# Nanobody mutations against a SecDF P1 head subdomain protein

The target is a SecDF P1 head subdomain domain-containing protein from Rhodobacterales.

Target sequence: MTIRAALFTLLWSTTALANEAATVLFVSGPSRQLNFAQGDVLELHLSESGGQAEVFVRLGEPARDALADLTRLSVGQVIDIGFCDHIFTSPVVHASIDSGTFVITGTTVQRAEALRALWHGRTGCDELAPEIFELEAR

Starting nanobody, numbered sequentially along the chain: QVQLVESGGGLVQAGGSLRLSCVVSGSILNADLMGWYRQAPGKQRELVAAITNFGGTFYVDSVKGRFTISKDNAKKTVYLQMNSLKPEDTADYFCNLLIFGGGALDVWGQGTQVTVSS

Here is the predicted structure of the unmutated complex.
Amino acid sequence: MTIRAALFTLLWSTTALANEAATVLFVSGPSRQLNFAQGDVLELHLSESGGQAEVFVRLGEPARDALADLTRLSVGQVIDIGFCDHIFTSPVVHASIDSGTFVITGTTVQRAEALRALWHGRTGCDELAPEIFELEAR
Amino acid sequence: QVQLVESGGGLVQAGGSLRLSCVVSGSILNADLMGWYRQAPGKQRELVAAITNFGGTFYVDSVKGRFTISKDNAKKTVYLQMNSLKPEDTADYFCNLLIFGGGALDVWGQGTQVTVSS
């Protein structure tokens, strides 16, 4: 239900919900999940080799500090990194990640391009073809 | 265990050049990302340049066109060639290595000071 503030006088449009920043990437640890929106990601760049892609990610504040805190609390445990409810990778954390930068490896060019389009606001998770996520299912 | 040893810092006049080196030692790991960061007094450590396993390079705007990151996998070394140095480049420079595919590990070197005099 949306509050239509007083549209004329009292109702507000549903655009307040539409203004909520969409998650571009999530990082999920044992106790919490971080959701990084477009504004949290300062750089997102693709490199490809041999049909595989790398995605370089640089986070701004406060996302950089949030990742450092999550990884510090998750040392010795698995974290999941993904987008649109699909996991890219699930590394075991050996130490806090303080740099605010990381690279997603071992993915397809199609998934990497979808993530970049999501980051640029050119698509949404519900607009992506499910086939880009189904590689391991085959 | 992975260790990073930086070298090549020092005092240089504005307009000059320095080449920083970072040698990776310890267990054999393929870094997914290596980078150079810098920290001036009273400021947060910030990215300068980074290089990926596929050789993609990234630079912050303030150094683009002046600095070049490169690596030599045979020597397990990453370099930062710094040309046209300015006083505002004065900082401690830190090498960083990220391994992600074999477990999330973010390793820092001890740093090397670069001082650019006007």
């Amino acid at each position: 239900m949306t509050i239509r503030a007083a549209l004329f006088t009292l109702l507000w449009s549903t655009t307040a919900l539409a203004n909520e920043a969409a998650t571009v990437l999530f990082v999920s640890g044992p106790s919490r999940q971080l959701n990084f929106a477009q504004g949290d990601v300062l750089e997102l760049h693709l490199s490809e080799s041999g049909g595989q892609a790398e995605v370089f990610v640089r986070l701004g504040e406060p996302a950089r500090d949030a990742l450092a805190d999550l990884t510090r609390l998750s040392v010795g445990q698995v974290i999941d990194i993904g987008f649109c409810d699909h996991i890219f990778t699930s590394p075991v954390v050996h130490a806090s990640i303080d740099s605010g930068t990381f690279v997603i490896t071992g993915t397809t060019v199609q998934r990497a391009e979808a993530l970049r389009a999501l980051w640029h606001g050119r698509t949404g998770c519900d607009e992506l073809a499910p086939e880009i996520f189904e590689l391991e299912a085959r | 265990q992975v260790q990073l040893v930086e070298s090549g810092g020092g005092l240089v006049q504005a307009g000059g050049s320095l080449r920083l080196s970072c040698v990776v030692s310890g267990s054999i790991l393929n870094a997914d990302l290596m980078g150079w960061y810098r920290q001036a007094p009273g400021k947060q450590r910030e990215l300068v340049a980074a290089i990926t396993n596929f050789g993609g390079t990234f630079y912050v705007d303030s150094v683009k066109g002046r600095f070049t990151i490169s690596k030599d996998n045979a020597k397990k070394t990453v370099y930062l060639q710094m040309n046209s140095l300015k006083p505002e480049d004065t900082a401690d420079y830190f090498c960083n290595l990220l391994i992600f595919g074999g477990g999330a590990l973010d390793v820092w070197g001890q740093g090397t000071q670069v001082t650019v005099s006007s």

All structures here are computed models of the target with its binder, and all outcomes are predictions, not measurements.

## T52Q and N53K

In the binder's CDR2, Thr52 hydrogen-bonds to target Glu54, as does the backbone of Asn53. With glutamine and lysine in their places, the mutant is predicted to bind worse than the starting design. Gln52 keeps its bond and reaches target Phe56, but Lys53 loses the backbone bond, and binder Leu33 leaves target Thr101 and Phe102. Either longer side chain may unseat the binder.

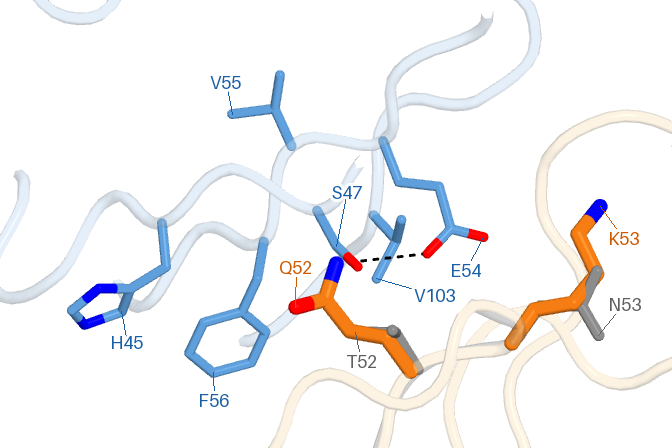
T52Q and N53K, with old side chains gray, new ones orange and target residues, including Glu54 and Phe56, blue. Throughout, dashed lines are the polar contacts of just the one model drawn; a bond that most other predictions lack is treated as absent in the text.

## L33F

Leu33 in CDR1 rests against target Phe56, Thr101 and Phe102. The predicted effect of phenylalanine is negative. The ring keeps the first two contacts but trades target Phe102 for Val103, suggesting that it cannot settle where the smaller leucine does.

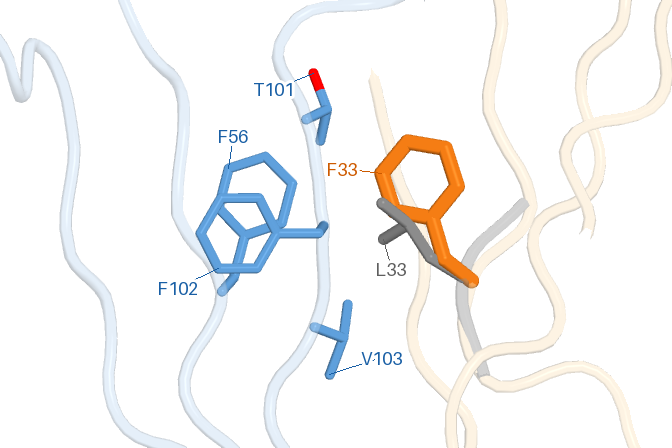
L33F beside target Phe56, Thr101, Phe102 and Val103.

## A50G and N96S

Ala50 in CDR2 lies against target Phe56, while Asn96 in CDR3 grazes target Ser99. Predicted affinity falls when both are shortened. Neither replacement holds a steady contact, binder Leu33 loses target Thr101 and Phe102, and binder Phe100 loses target Thr89. One or both original residues may support the surrounding packing.

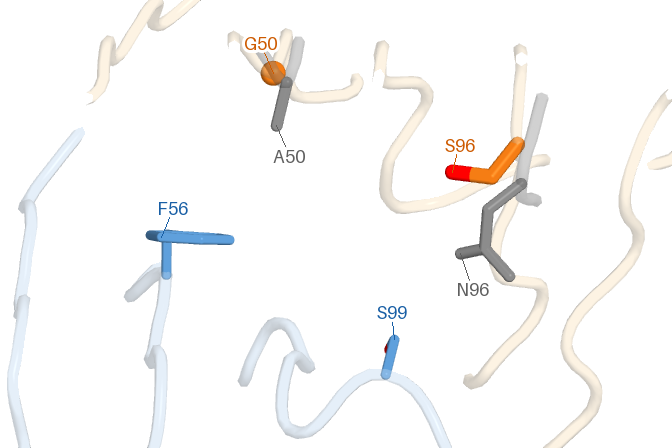
A50G and N96S with target Phe56 and Ser99.

## F54W

Phe54 in CDR2 covers target Ser47 to Ser49 and Gln52 to Glu54. Tryptophan makes a poorer predicted binder. It retains only target Ser49 and Glu54, including a backbone bond to the latter, while binder Asn53 loses its own bond there. The larger ring probably fits these strands less closely.

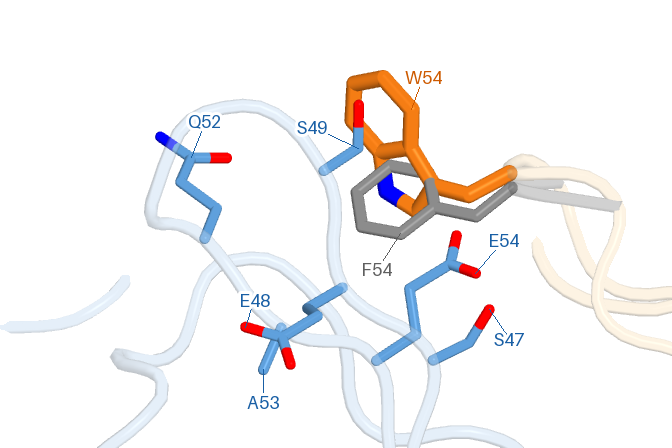
F54W against target Ser47 to Ser49 and Gln52 to Glu54.

## F100L

In CDR3, Phe100 contacts target Ile81, Thr89, Ile97 and Phe102. With leucine, predicted affinity rises, making this the best design so far. Leu100 sits against target Ile81, Thr89 and Pro91. A smaller, more flexible hydrophobic side chain may fit this largely nonpolar patch more easily.

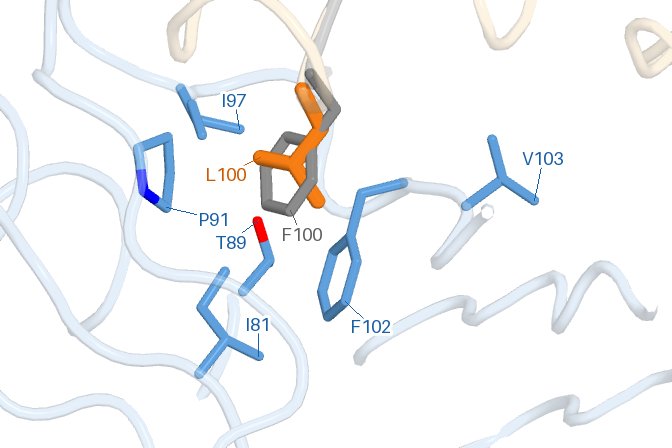
F100L among target Ile81, Thr89, Pro91, Ile97 and Phe102.

## G103E

Gly103 in CDR3 only brushes target Pro91, Val92 and His94. The glutamate mutant is predicted to bind better, so G103E is carried forward with F100L.

Glu103 lies against target His94, and new backbone hydrogen bonds join binder Gly101 to target Thr89 and binder Gly102 to target Val92. Binder Leu100 gives up target Thr89 and Pro91. Replacing a flexible glycine may steady the loop in a shape that pairs with the target's backbone.

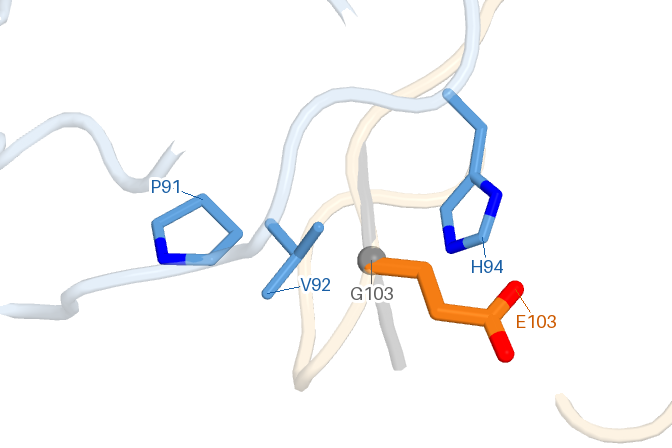
G103E near target Pro91, Val92 and His94.

## L98Y

Leu98 in CDR3 nestles against target Ile97 and Phe102. The predicted effect of tyrosine is strongly negative. Both contacts persist, but binder Leu100 exchanges target Phe102 for Pro91, and binder Leu47 loses target Thr101. The bulky ring may crowd its neighbors or bury its hydroxyl without a partner.

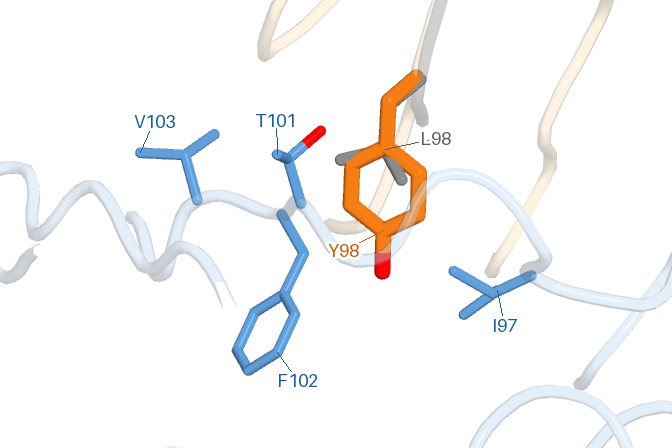
L98Y with target Ile97, Thr101 and Phe102.

## L100Y

In the best design so far, binder Leu100 touches target Ile81 and Phe102. Predicted affinity falls sharply with tyrosine. Tyr100 meets target Ile81, Thr89 and Pro91 but misses Phe102, and binder Asp106 loses its hydrogen bonds to target Ser99. Leucine outperforms both aromatics, so ring bulk is a likely cost, perhaps compounded by the hydroxyl.

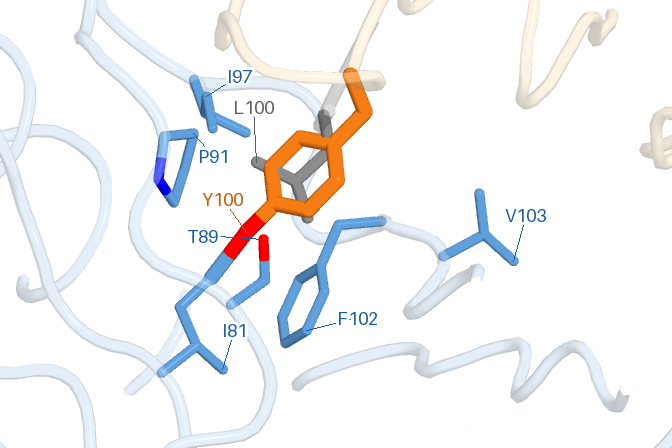
L100Y among target Ile81, Thr89, Pro91 and Phe102.

## F58L and L100Y

Phe58 in CDR2 leans on target His45 and Phe56, and binder Leu100 on target Ile81 and Phe102. This double mutant is far inferior by the score to the best design so far. Leu58 keeps both partners and adds target Glu43. Tyr100 again misses target Phe102, and binder Gly101 loses its bond to target Thr89. L100Y could explain the drop alone, leaving the effect of F58L unresolved.

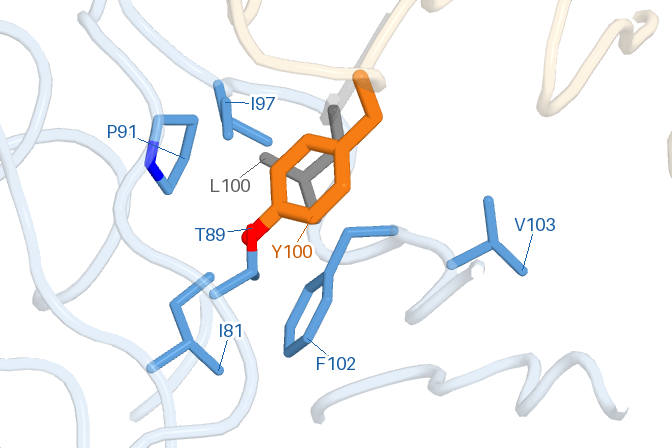
L100Y in the double mutant, near target Ile81, Thr89, Pro91 and Val103.

## N53R and D106E

Binder Asn53 bonds through its backbone to target Glu54. Asp106 in CDR3 touches target Ile97 and hydrogen-bonds to the target's Ser99 side chain and Asp98 and Ser99 backbone, close to the negative charge of Asp98. Together the mutations give a better predicted binder, and both join the best design so far.

Arg53 and Glu106 reproduce the old interactions, while binder Leu47 loses target Thr101 and binder Trp108 loses a bond to target Asp98. These contacts do not explain the gain, and neither mutation can be credited alone.

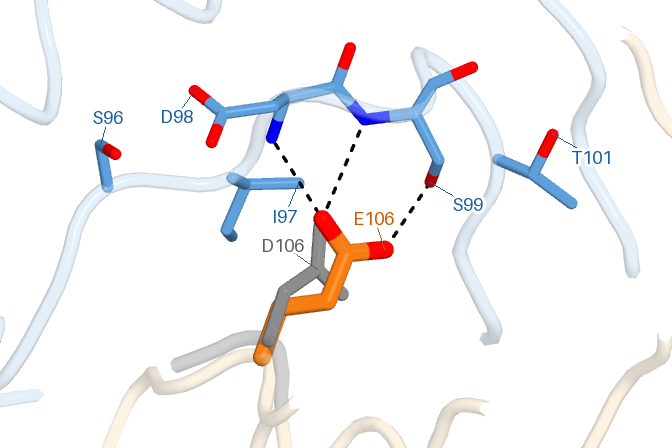
D106E alongside target Ile97, Asp98 and Ser99.

## L29S and G101S

Leu29 in CDR1 has no lasting target contact, whereas the backbone of Gly101 in CDR3 bonds to target Thr89. Predicted affinity is about the same with two serines, and neither is kept. Ser29 stays off the target, and Ser101 swaps the bond for a glancing contact with target Thr105. That bond may contribute little.

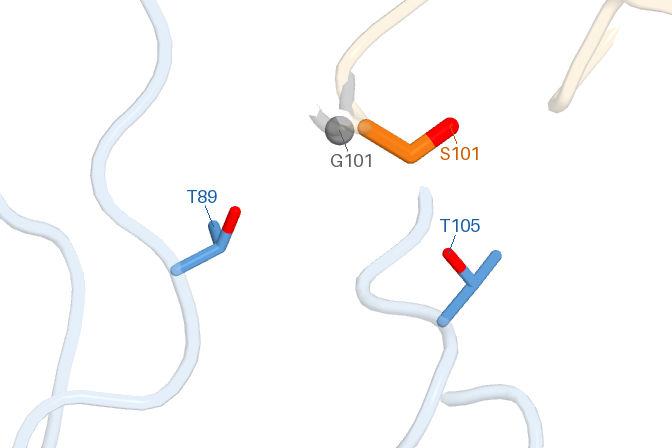
G101S in the double mutant, with target Thr89 and Thr105.

## F58Y and L105G

Binder Phe58 contacts target His45 and Phe56, while Leu105 in CDR3 skims target His94 and Ala95. The predicted effect is neutral, so the best design so far stands. Tyr58 preserves the ring's contacts. Around Gly105, new backbone bonds link binder Ala104 to target Ala95 and binder Glu106 to target Ser96. Lost packing against target Ser47 and Val93 may offset them.

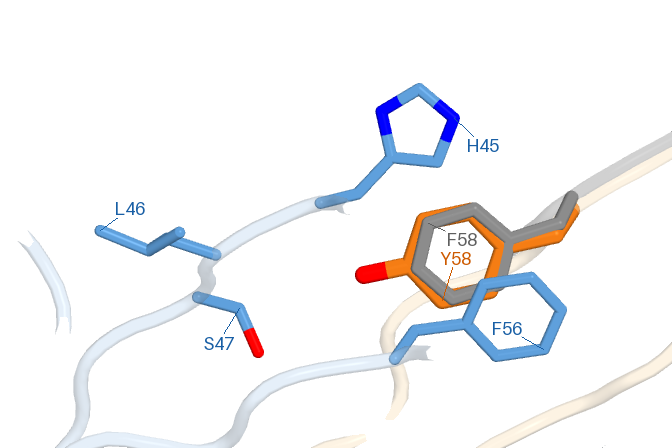
F58Y next to target His45 and Phe56.

## N96R

Binder Asn96 makes only light contact with target Ser99. The arginine mutant is inferior by the score. Arg96 hydrogen-bonds to target Ser99 and Thr101, but binder Leu33 loses target Val103. Burying a large charged group may cost more than the new bonds return.

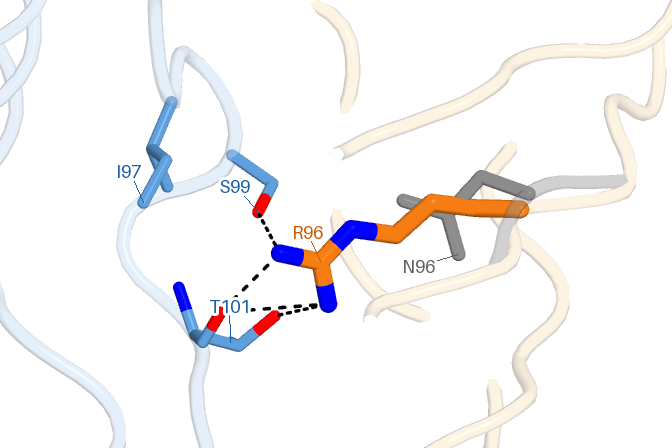
N96R facing target Ile97, Ser99 and Thr101.

## A50R and L100E

Binder Ala50 now only grazes target Phe56, and binder Leu100 rests on target Ile81 and Phe102. The mutant is predicted to bind far worse. Arg50 hydrogen-bonds to target Thr101 and Glu100 to the backbone of target Val103, but position 100 loses target Ile81. Charge probably suits these hydrophobic surroundings poorly, though either mutation could be responsible.

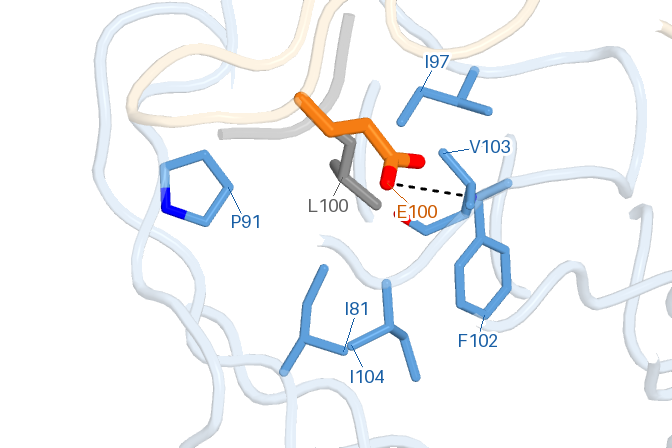
L100E among target Ile81, Phe102 and Val103.

## G101S

Binder Gly101, with its backbone bond to target Thr89, now changes alone. Predicted affinity holds roughly level, and glycine stays. Ser101 lacks the bond and just brushes target Thr89 and Thr105, supporting the inference that this bond is dispensable.

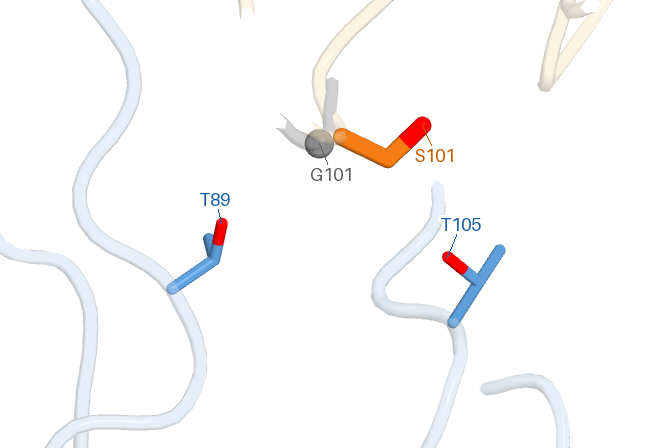
G101S near target Thr89 and Thr105.

## L105F

Binder Leu105 lightly touches target His94 and Ala95. Phenylalanine yields a comparable predicted binder and is not retained. The ring rests more firmly on both residues, but this packing appears to be worth little.

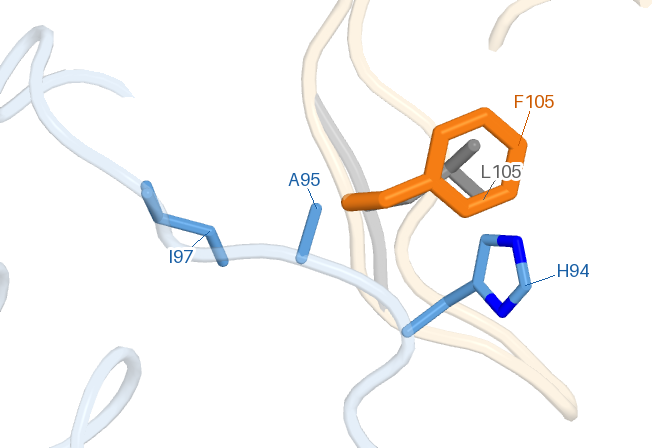
L105F beside target His94, Ala95 and Ile97.

## The final design

The best design overall carries N53R, F100L, G103E and D106E. It is predicted to bind far better than the starting nanobody, and its interface is modeled with confidence.

Final sequence: QVQLVESGGGLVQAGGSLRLSCVVSGSILNADLMGWYRQAPGKQRELVAAITRFGGTFYVDSVKGRFTISKDNAKKTVYLQMNSLKPEDTADYFCNLLILGGEALEVWGQGTQVTVSS

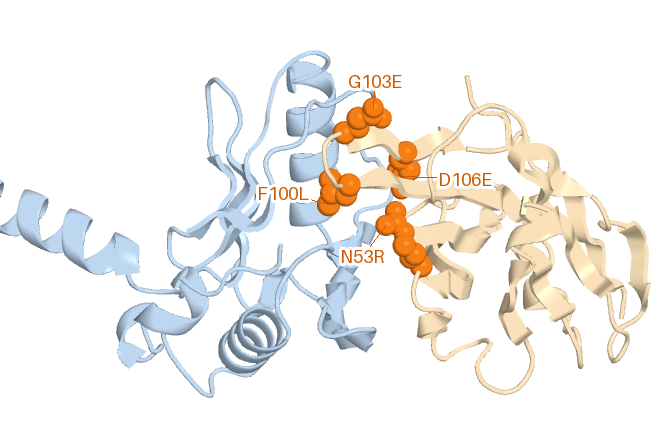
The final complex, with the target pale blue, the binder pale orange and the mutated side chains as orange spheres.

## What this target wants from a binder

The predictions favor medium-sized aliphatic side chains around target Phe102 and its neighbors Phe56, Ile81 and Ile97. Leucine at binder positions 33, 98 and 100 outperforms each aromatic tested there. Rings fit elsewhere: binder Phe54 spans the target strands around Ser47 and Glu54, and binder Phe58 meets target His45 and Phe56, where tyrosine also seems tolerated.

They also favor CDR3 backbone pairing with target Val92 and His94, with glutamate preferred to glycine at binder position 103. An acidic residue at binder position 106 bonds to the target's Asp98–Ser99 loop, while binder Thr52 and the backbone of residues 53 and 54 hold target Glu54. The binder's Arg53 and Glu106 are supported only as a pair, and its positions 29, 101 and 105 appear permissive.

The models disfavor tyrosine at binder positions 98 and 100 strongly, and also tryptophan at 54, arginine at 96, and the pairs T52Q/N53K, A50G/N96S and especially A50R/L100E. In these mutants, added hydrogen bonds do not appear to compensate for disturbed hydrophobic packing.